Replacing residues in a minibinder against a DUF488 protein

A tryptophan in a loop near the target's C terminus marks this site, offering a broad aromatic face just ahead of a tail that ends in two leucines. The target is a DUF488 domain-containing protein, and the binder is a helical minibinder of 83 residues. Every structure and binding effect described here is a computational prediction, with no measurement behind it.

Target sequence: MNILGGCEIFLMEEKVIYTMGYGGREFDEFVELLRFYGVEVVVDVRRFPTSKREEYKRENFERLLTERGFKYVYLGDLLGGYRSGGYESYMETSEYKRGIERVIELAEKYRVAIVCCERLPWRCHRRFIGDTLRERNLKVIHVIDKDRIWKTLL

Starting binder: GSEVRRMFERALRRYAPQFSPEMARRIRRAFERVGYSDADAESPRRKRRLAQRIYYSVREQGDNVSDADTDVLRAMLLAMAAQ

Backbone model:
């Protein structure tokens, strides 16, 4: 909606945040997925950013993504899962809220993907991050694969 | 809460013809698993949050939910929350 007689029209770009999981993907496949959606910044939200696959250990993941032209930001300390008392309780903390504000700031400048291991968003704490961002009036797209996204309830 | 159960049963009954028997069973299982109380019916926001918990619980039972079943499930749960 953008037409009002006698009023100045402000064109507002809808800010979109993607979420993705790298599980079961070779690193180059994951990069292709990021490029398919035009992602510029990878926000790593793993509480423990390790992996059986060397390319997804934090140090290597950051290096390899940077070599491919992506920006890398680690926010697992603020947004990672595995929280005492459950993730939903953690969402009420100032730490969680600071992590959300950092994501919003990045999304104002860049196309952002929130990334963890799990491919299926409903099995990952990122579903809750997505809910928070939607409450903040951002569009969130939970990516499963190229041209396949998860439809959320709200 | 009996009010919450009535909300759920009314919505499920309305949409039941559009679900396979298997899907209807998954939805009922999800409702029983998510834990609810009378508080879940106290406001539109709480009703929507209950609907979200049920929605997630259906997906947690298996990955074989079609796009069509997903659309009907979303419609059912939004109708439940609007009661």
């Amino acid at each position: 909606m953008n037409i009002l007689g006698g009023c100045e029209i402000f064109l507002m770009e809808e800010k979109v945040i993607y979420t993705m999981g790298y599980g079961g993907r070779e690193f180059d496949e994951f990069v292709e997925l990021l490029r398919f959606y035009g992602v510029e910044v990878v926000v790593d939200v793993r509480r423990f950013p390790t992996s059986k696959r060397e390319e997804y250990k934090r140090e290597n993941f950051e290096r390899l993504l940077t070599e491919r032209g992506f920006k890398y930001v680690y926010l697992g300390d603020l947004l990672g899962g595995y929280r005492s008392g459950g993730y939903e309780s953690y969402m009420e903390t100032s730490e969680y809220k600071r992590g959300i504000e950092r994501v919003i700031e990045l999304a104002e400048k860049y196309r952002v993907a929130i990334v963890c291991c799990e491919r299926l968003p409903w099995r990952c704490h990122r579903r809750f991050i997505g809910d928070t961002l939607r409450e903040r009036n951002l569009k969130v797209i939970h990516v499963i694969d190229k041209d396949r996204i998860w439809k959320t309830l709200l | 809460g009996s009010e919450v159960r009535r909300m759920f049963e009314r919505a499920l009954r309305r949409y039941a013809p559009q679900f396979s028997p298997e899907m209807a069973r998954r939805i009922r299982r999800a409702f029983e698993r998510v834990g609810y109380s009378d508080a879940d019916a106290e406001s539109p926001r709480r009703k929507r949050r209950l609907a979200q918990r049920i929605y997630y619980s259906v997906r947690e039972q298996g990955d074989n939910v079609s796009d069509a079943d997903t659309d009907v499930l979303r419609a059912m749960l939004l109708a439940m929350a609007a009661q």

At the start, binder helix 4 lays Y55 and Y56 against that tryptophan, target W150, while helix 5 meets the target's tail from K151 to L153. Each trial makes replacements in the binder and is compared with the parent sequence, the best design so far.

Trial 1. For the R74K variant, the predicted strength of binding shrinks. In helix 5, R74 hydrogen-bonds to the backbone of target T152 and rests against L153, whereas the lysine variant cannot be placed reliably. Lysine keeps the charge, so arginine's reach or its flat, hydrogen-bonding tip probably matters.

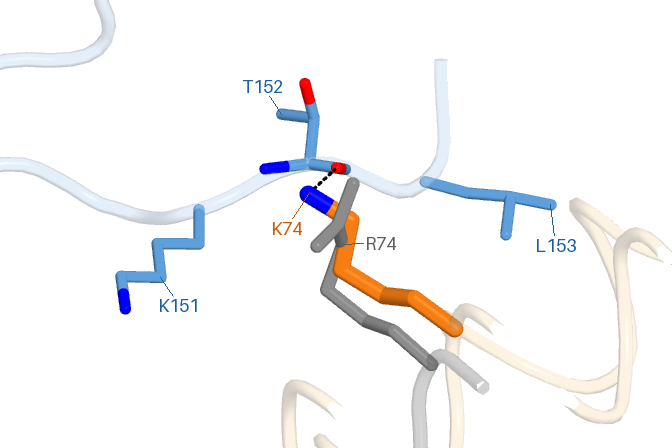
R74K beside target K151, T152 and L153, with the old side chain gray, the new one orange and target residues blue. Here and below, any dashes link polar atoms that lie close in one sampled model; only those that persist from model to model count as bonds in the text.

Trial 2. Next comes R74I+L77I, which is predicted to reduce binding. Both original residues touch target L153, and the new contacts are uncertain. Isoleucine's side chain cannot hydrogen-bond, and its branching near the backbone suits a helix less well than leucine's shape does. Either replacement could be responsible.

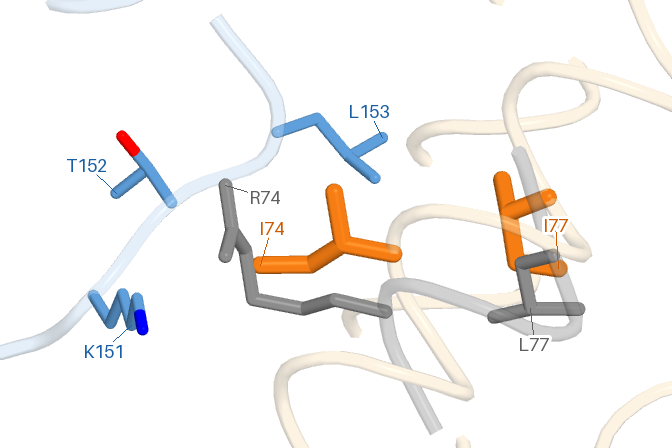
R74I+L77I with target K151, T152 and L153.

Trial 3. Computed against the parent sequence, Y56K+R74Q is negative for binding. Binder Y56 lies against target R127 and W150 and hydrogen-bonds to D131. No dependable arrangement emerges for the variant, but losing that ring and the arginine at 74 plausibly weakens the hold of both helices.

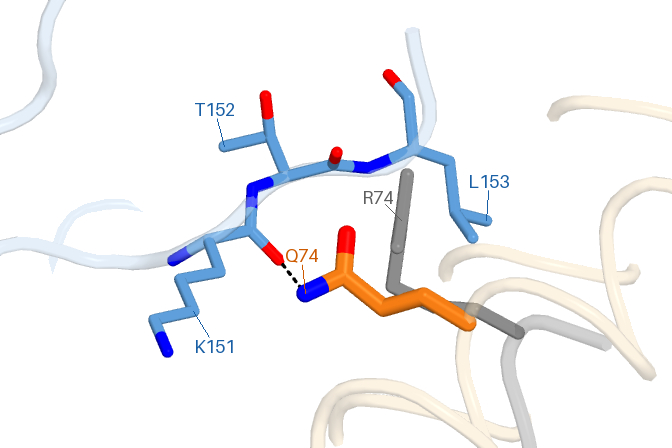
R74Q near target K151, T152 and L153.

Trial 4. With the parent sequence as the baseline, D71W lowers predicted affinity for the target. D71 in helix 5 forms a salt bridge with target K151. The tryptophan's contacts are unresolved, so the cost may come from its bulk, the missing charge or both.

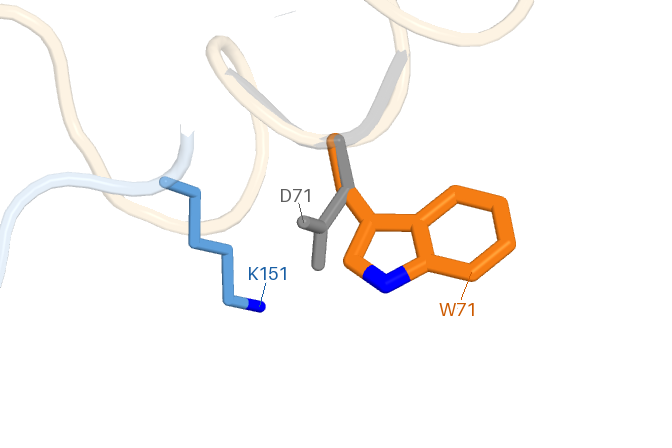
D71W beside target K151, with the variant laid onto the earlier design's pose.

Trial 5. The computed verdict on the R49Y variant is detrimental. R49 in helix 4 has no lasting contact with the target in the parent sequence, and the variant has no trustworthy placement. The contacts do not explain this result.

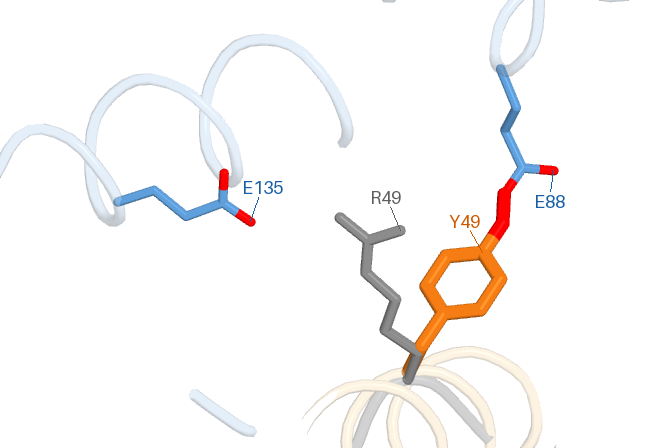
R49Y with target E88 and E135.

Trial 6. For the Y55A+L78F variant, the modelled strength of binding falls. Binder Y55 touches target W150, T152 and L153 and hydrogen-bonds to the backbone of K151, while binder L78 meets L153. The variant's fit is uncertain. Alanine could leave a gap and phenylalanine could crowd the tail, but the trial cannot separate these effects.

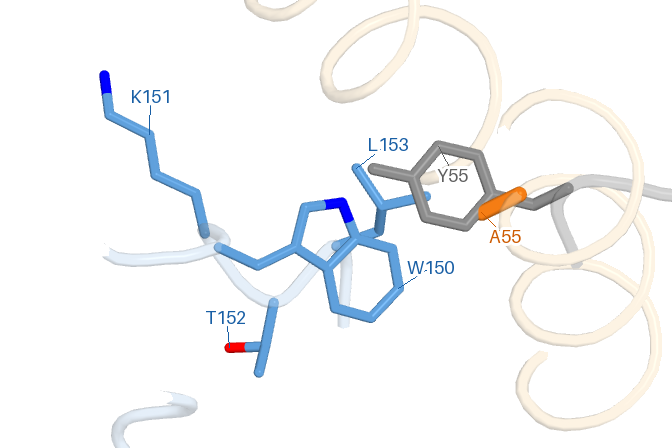
Y55A beside target W150, K151, T152 and L153.

Trial 7. On L77S, the predicted call is reduced binding. L77 belongs to the helix 5 surface that covers target L153. The serine variant finds no convincing position, and a small polar side chain is probably a poor partner for that leucine.

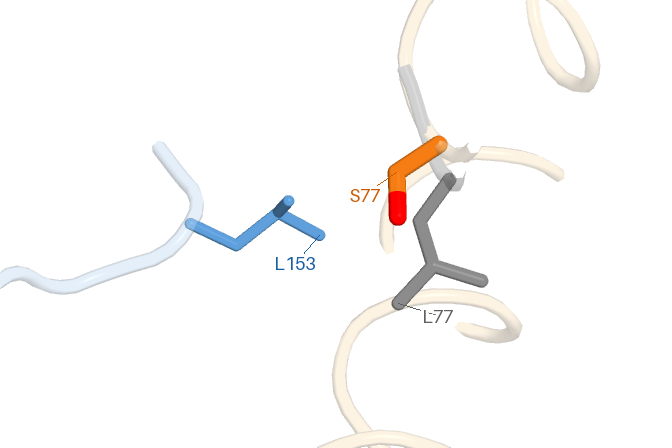
L77S near target L153, with the variant superimposed on the earlier design's pose.

Trial 8. Comparing E60P with the parent sequence gives a negative computed outcome for binding. E60, late in helix 4, forms a salt bridge with target R127. The new contacts are unknown, but proline removes the charge and may also distort the helix, since it has no backbone hydrogen to donate.

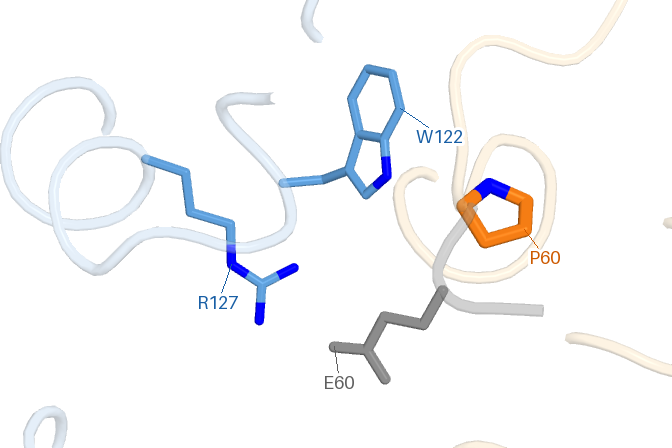
E60P with target W122 and R127.

Trial 9. Relative to the parent sequence, E60D+D63T lowers expected affinity. Binder E60 pairs with target R127, while D63, in the following loop, pairs with target R123 and touches W122. The variant cannot be positioned with confidence. Shortening one acid and removing the other may leave these arginines less well matched.

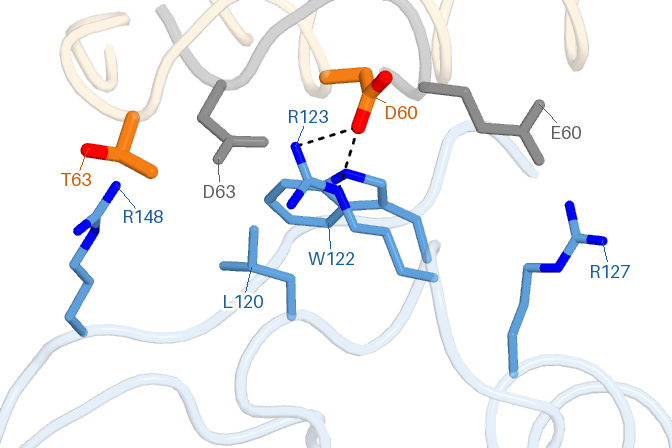
E60D+D63T among target L120, W122, R123 and R127.

Trial 10. The predicted verdict on Q52N+G62K is beneficial. In helix 4, Q52 lies against target L153 and L154; the shorter N52 keeps L154 and hydrogen-bonds to target D131. Loop position 62 makes no lasting contact before or after. Elsewhere, binder R45 gains a salt bridge with target E135, and R74 settles against target K151 despite their like charges. The new hydrogen bond is a plausible contributor, though neither replacement is tested alone. Both enter the parent sequence.

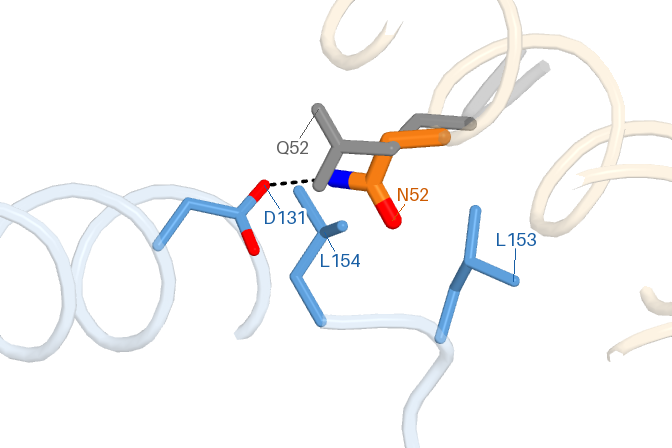
Q52N with target D131, L153 and L154.

Trial 11. For the R59T+D63W variant, the predicted strength of binding shrinks sharply. In the parent sequence, R59 of helix 4 touches target W122 and W150. Binder D63 touches target L120 and W122, hydrogen-bonds to W122 and pairs with R123. The variant has no reliable placement; threonine may be too short to cover the rings, and tryptophan cannot supply the salt bridge.

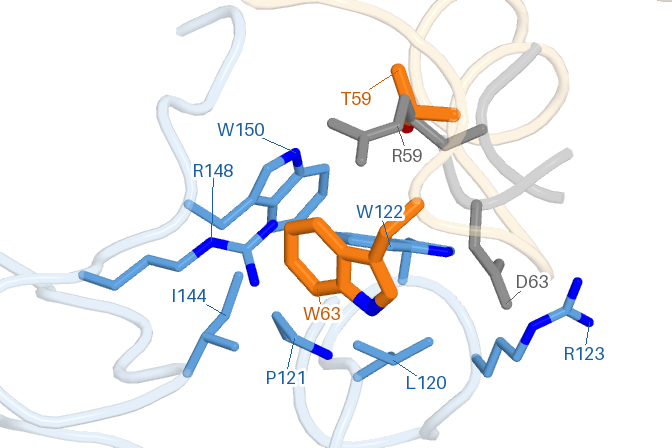
R59T+D63W laid onto the earlier design's pose, near target L120, W122, R123 and W150.

Trial 12. A look at R53H+Y56D yields a prediction of greatly reduced binding. R53 in helix 4 only grazes target E88, whereas Y56 sits against target R127, D131 and W150 and hydrogen-bonds to D131 and the R127 backbone. The new contacts are uncertain. Trading the ring for an acid beside D131 seems the likelier cause, although it is not isolated.

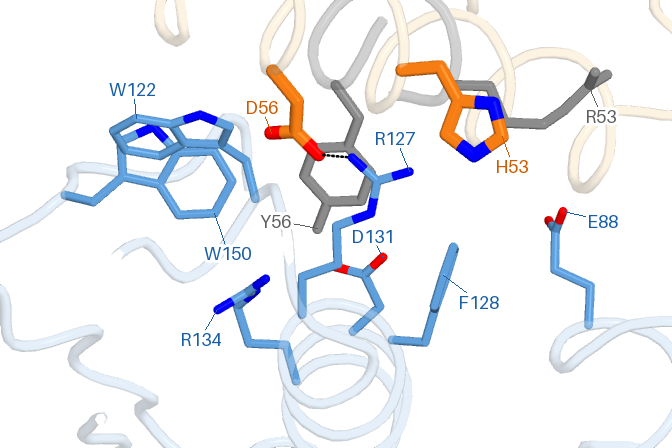
R53H+Y56D with target E88, R127, D131 and W150.

Trial 13. Computed against the parent sequence, R45K+R74D is strongly negative for binding. Binder R45 pairs with target E135, while R74 touches target K151 and L153 and hydrogen-bonds to the backbones of T152 and L153. An acid at 74 might seem a good match for K151, yet no credible complex emerges. Losing arginine's reach and hydrogen-bond donors would fit the earlier trials there, though R45K may contribute.

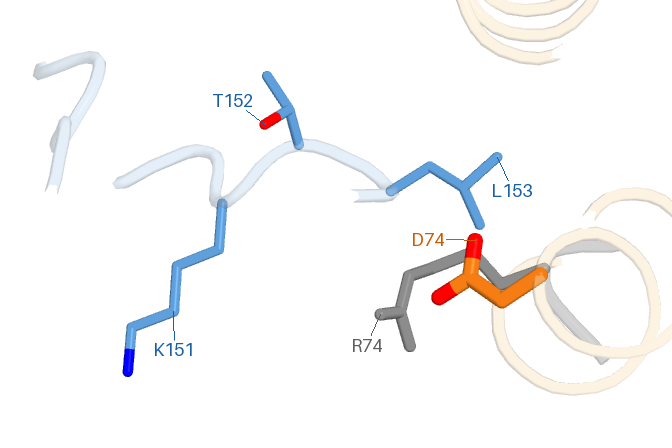
R74D beside target K151, T152 and L153.

Trial 14. With the parent sequence as the baseline, T70Q raises predicted affinity for the target. T70 in helix 5 has no stable contact, and Q70 merely brushes target W150. However, binder Y55 gains a hydrogen bond to W150 and Y56 gains contact with target F128, while the bridge from D71 to target K151 and the bond from R74 to target T152 disappear. The benefit may therefore come indirectly, from how the tyrosines sit. T70Q is carried forward.

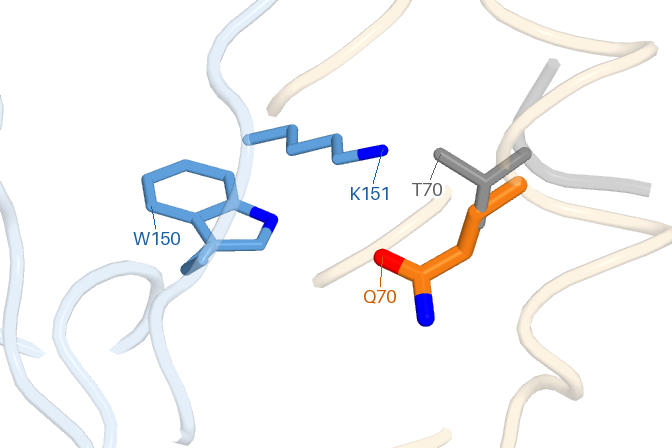
T70Q with target W150 and K151.

Trial 15. The modelled verdict on N52A is severely detrimental. N52 hydrogen-bonds to target D131 and rests on L154, but alanine only skims D131, L153 and L154. A new contact between binder R53 and target E88 does not compensate. This single replacement suggests that the asparagine's link between the target's helix and tail is valuable.

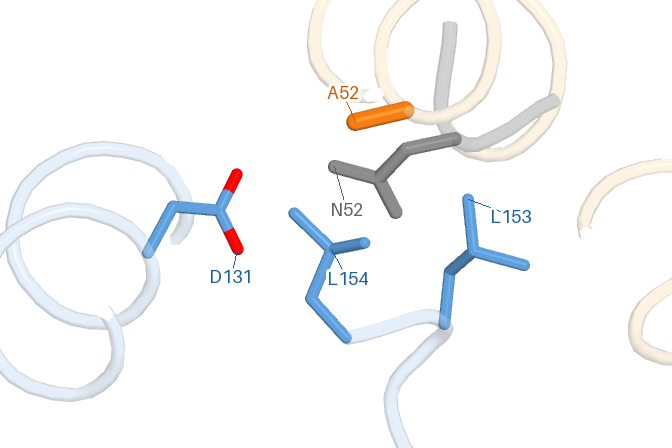
N52A near target D131, L153 and L154.

Trial 16. For the R48H variant, the expected strength of binding declines. Both arginine and histidine touch target L154 from helix 4, but binder N52 loses its own contact with that leucine. The shorter ring may hold the tail differently, which shows why a replacement's neighbours also deserve inspection.

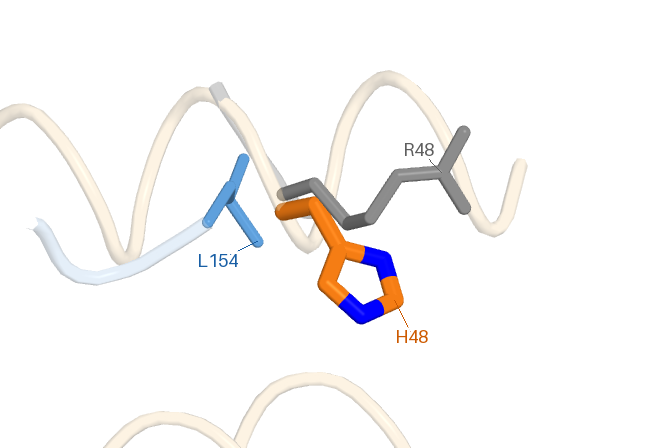
R48H beside target L154.

Trial 17. Turning to R59E, the predicted call is much reduced binding. R59 now touches only target W122, while glutamate touches W122 and W150 and adds a backbone hydrogen bond with W122. Elsewhere, hydrogen bonds vanish between binder N52 and target D131, Y55 and target W150, and Y56 and the target R127 backbone. The charge reversal appears to unsettle helix 4 at a cost that outweighs the local gains.

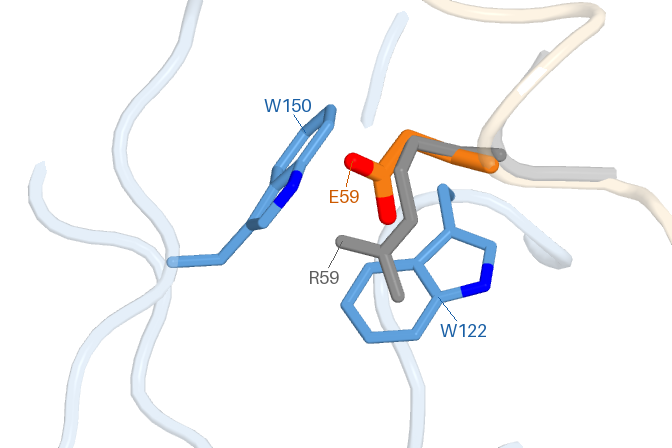
R59E with target W122 and W150.

Trial 18. Set against the parent sequence, R46K+R59W is computed to be positive for binding. Position 46 in helix 4 has no persistent target contact either way. W59 lies against both target W122 and W150, where arginine meets only W122. Binder D71 regains its bridge to target K151, and R74 recovers its bond to target T152 and moves clear of K151's charge, although Y55 loses its hydrogen bond to target W150. Since glutamate also reaches both rings, a large neutral aromatic surface may be the useful feature, but R46K cannot be excluded. Both replacements are kept.

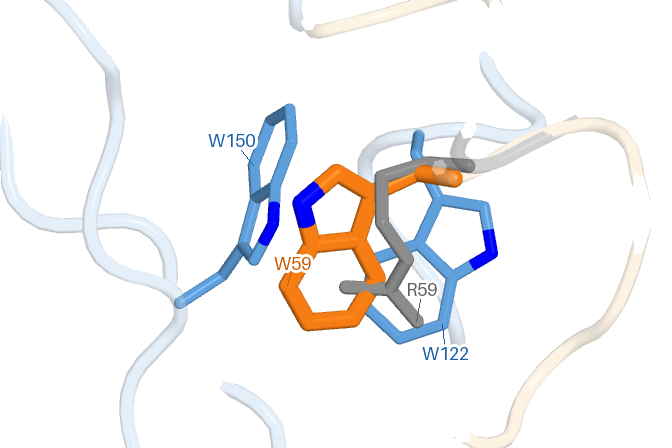
R59W with target W122 and W150.

Trial 19. Taking the parent sequence as the baseline, A51E+Q70R greatly lowers predicted affinity. Position 51 in helix 4 hardly reaches target L153 with either side chain. Q70 now rests against target K151, and arginine keeps that contact while bringing a like charge close. Binder R45 and R49 gain bridges to target E92, and R74 bonds to the target L153 backbone. However, N52 leaves target L154, and Y56 loses its packing against target D131 and its bond to the R127 backbone. Repulsion at 70 or the new acid at 51 may shift the binder.

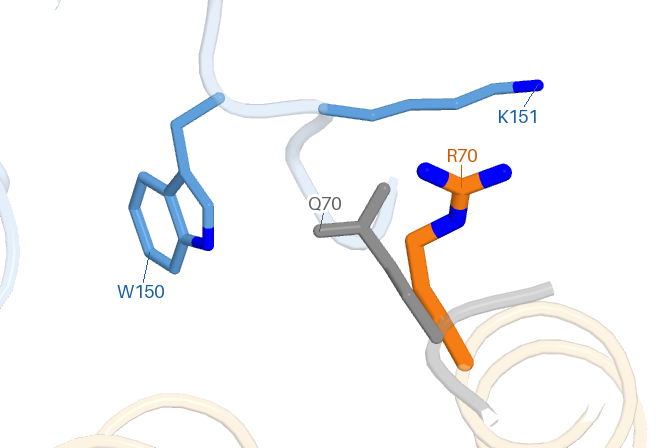
Q70R beside target W150 and K151.

The best design is the one from trial 18, carrying R46K+Q52N+R59W+G62K+T70Q. It is predicted to bind far better than the start, and its interface is modelled with confidence.

Final binder: GSEVRRMFERALRRYAPQFSPEMARRIRRAFERVGYSDADAESPRKKRRLANRIYYSVWEQKDNVSDADQDVLRAMLLAMAAQ

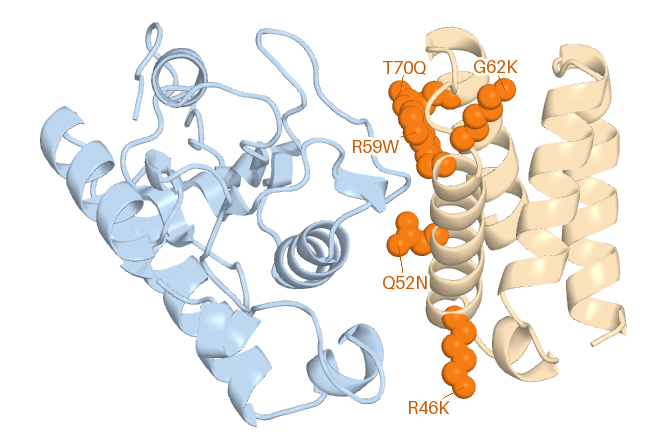
The whole final complex, with the target pale blue, the binder pale orange and side chains that differ from the start as orange spheres.

Against this target, the predictions favor an aromatic centre on binder helix 4, with Y55, Y56 and W59 around target W150 and W59 also covering W122. The tyrosines add hydrogen bonds, and a short amide at binder position 52 links target D131 and L154. Along the tail, the favored binder has arginine at 48 against target L154, arginine at 74 for the T152 backbone, and leucines at 77 and 78 against L153.

Around that centre, the predictions favor complementary charges: binder E60 with target R127, D63 with target R123, D71 with target K151, and R45 and R49 with target E135. A neutral glutamine suits binder position 70. Single replacements argue against alanine at 52, serine at 77, glutamate at 59, proline at 60, tryptophan at 71 and giving up the arginines at 48, 49 or 74. Removing either tyrosine or the acid at 63, or adding positive charge at 70, also looks unfavorable, though that evidence comes only from paired replacements.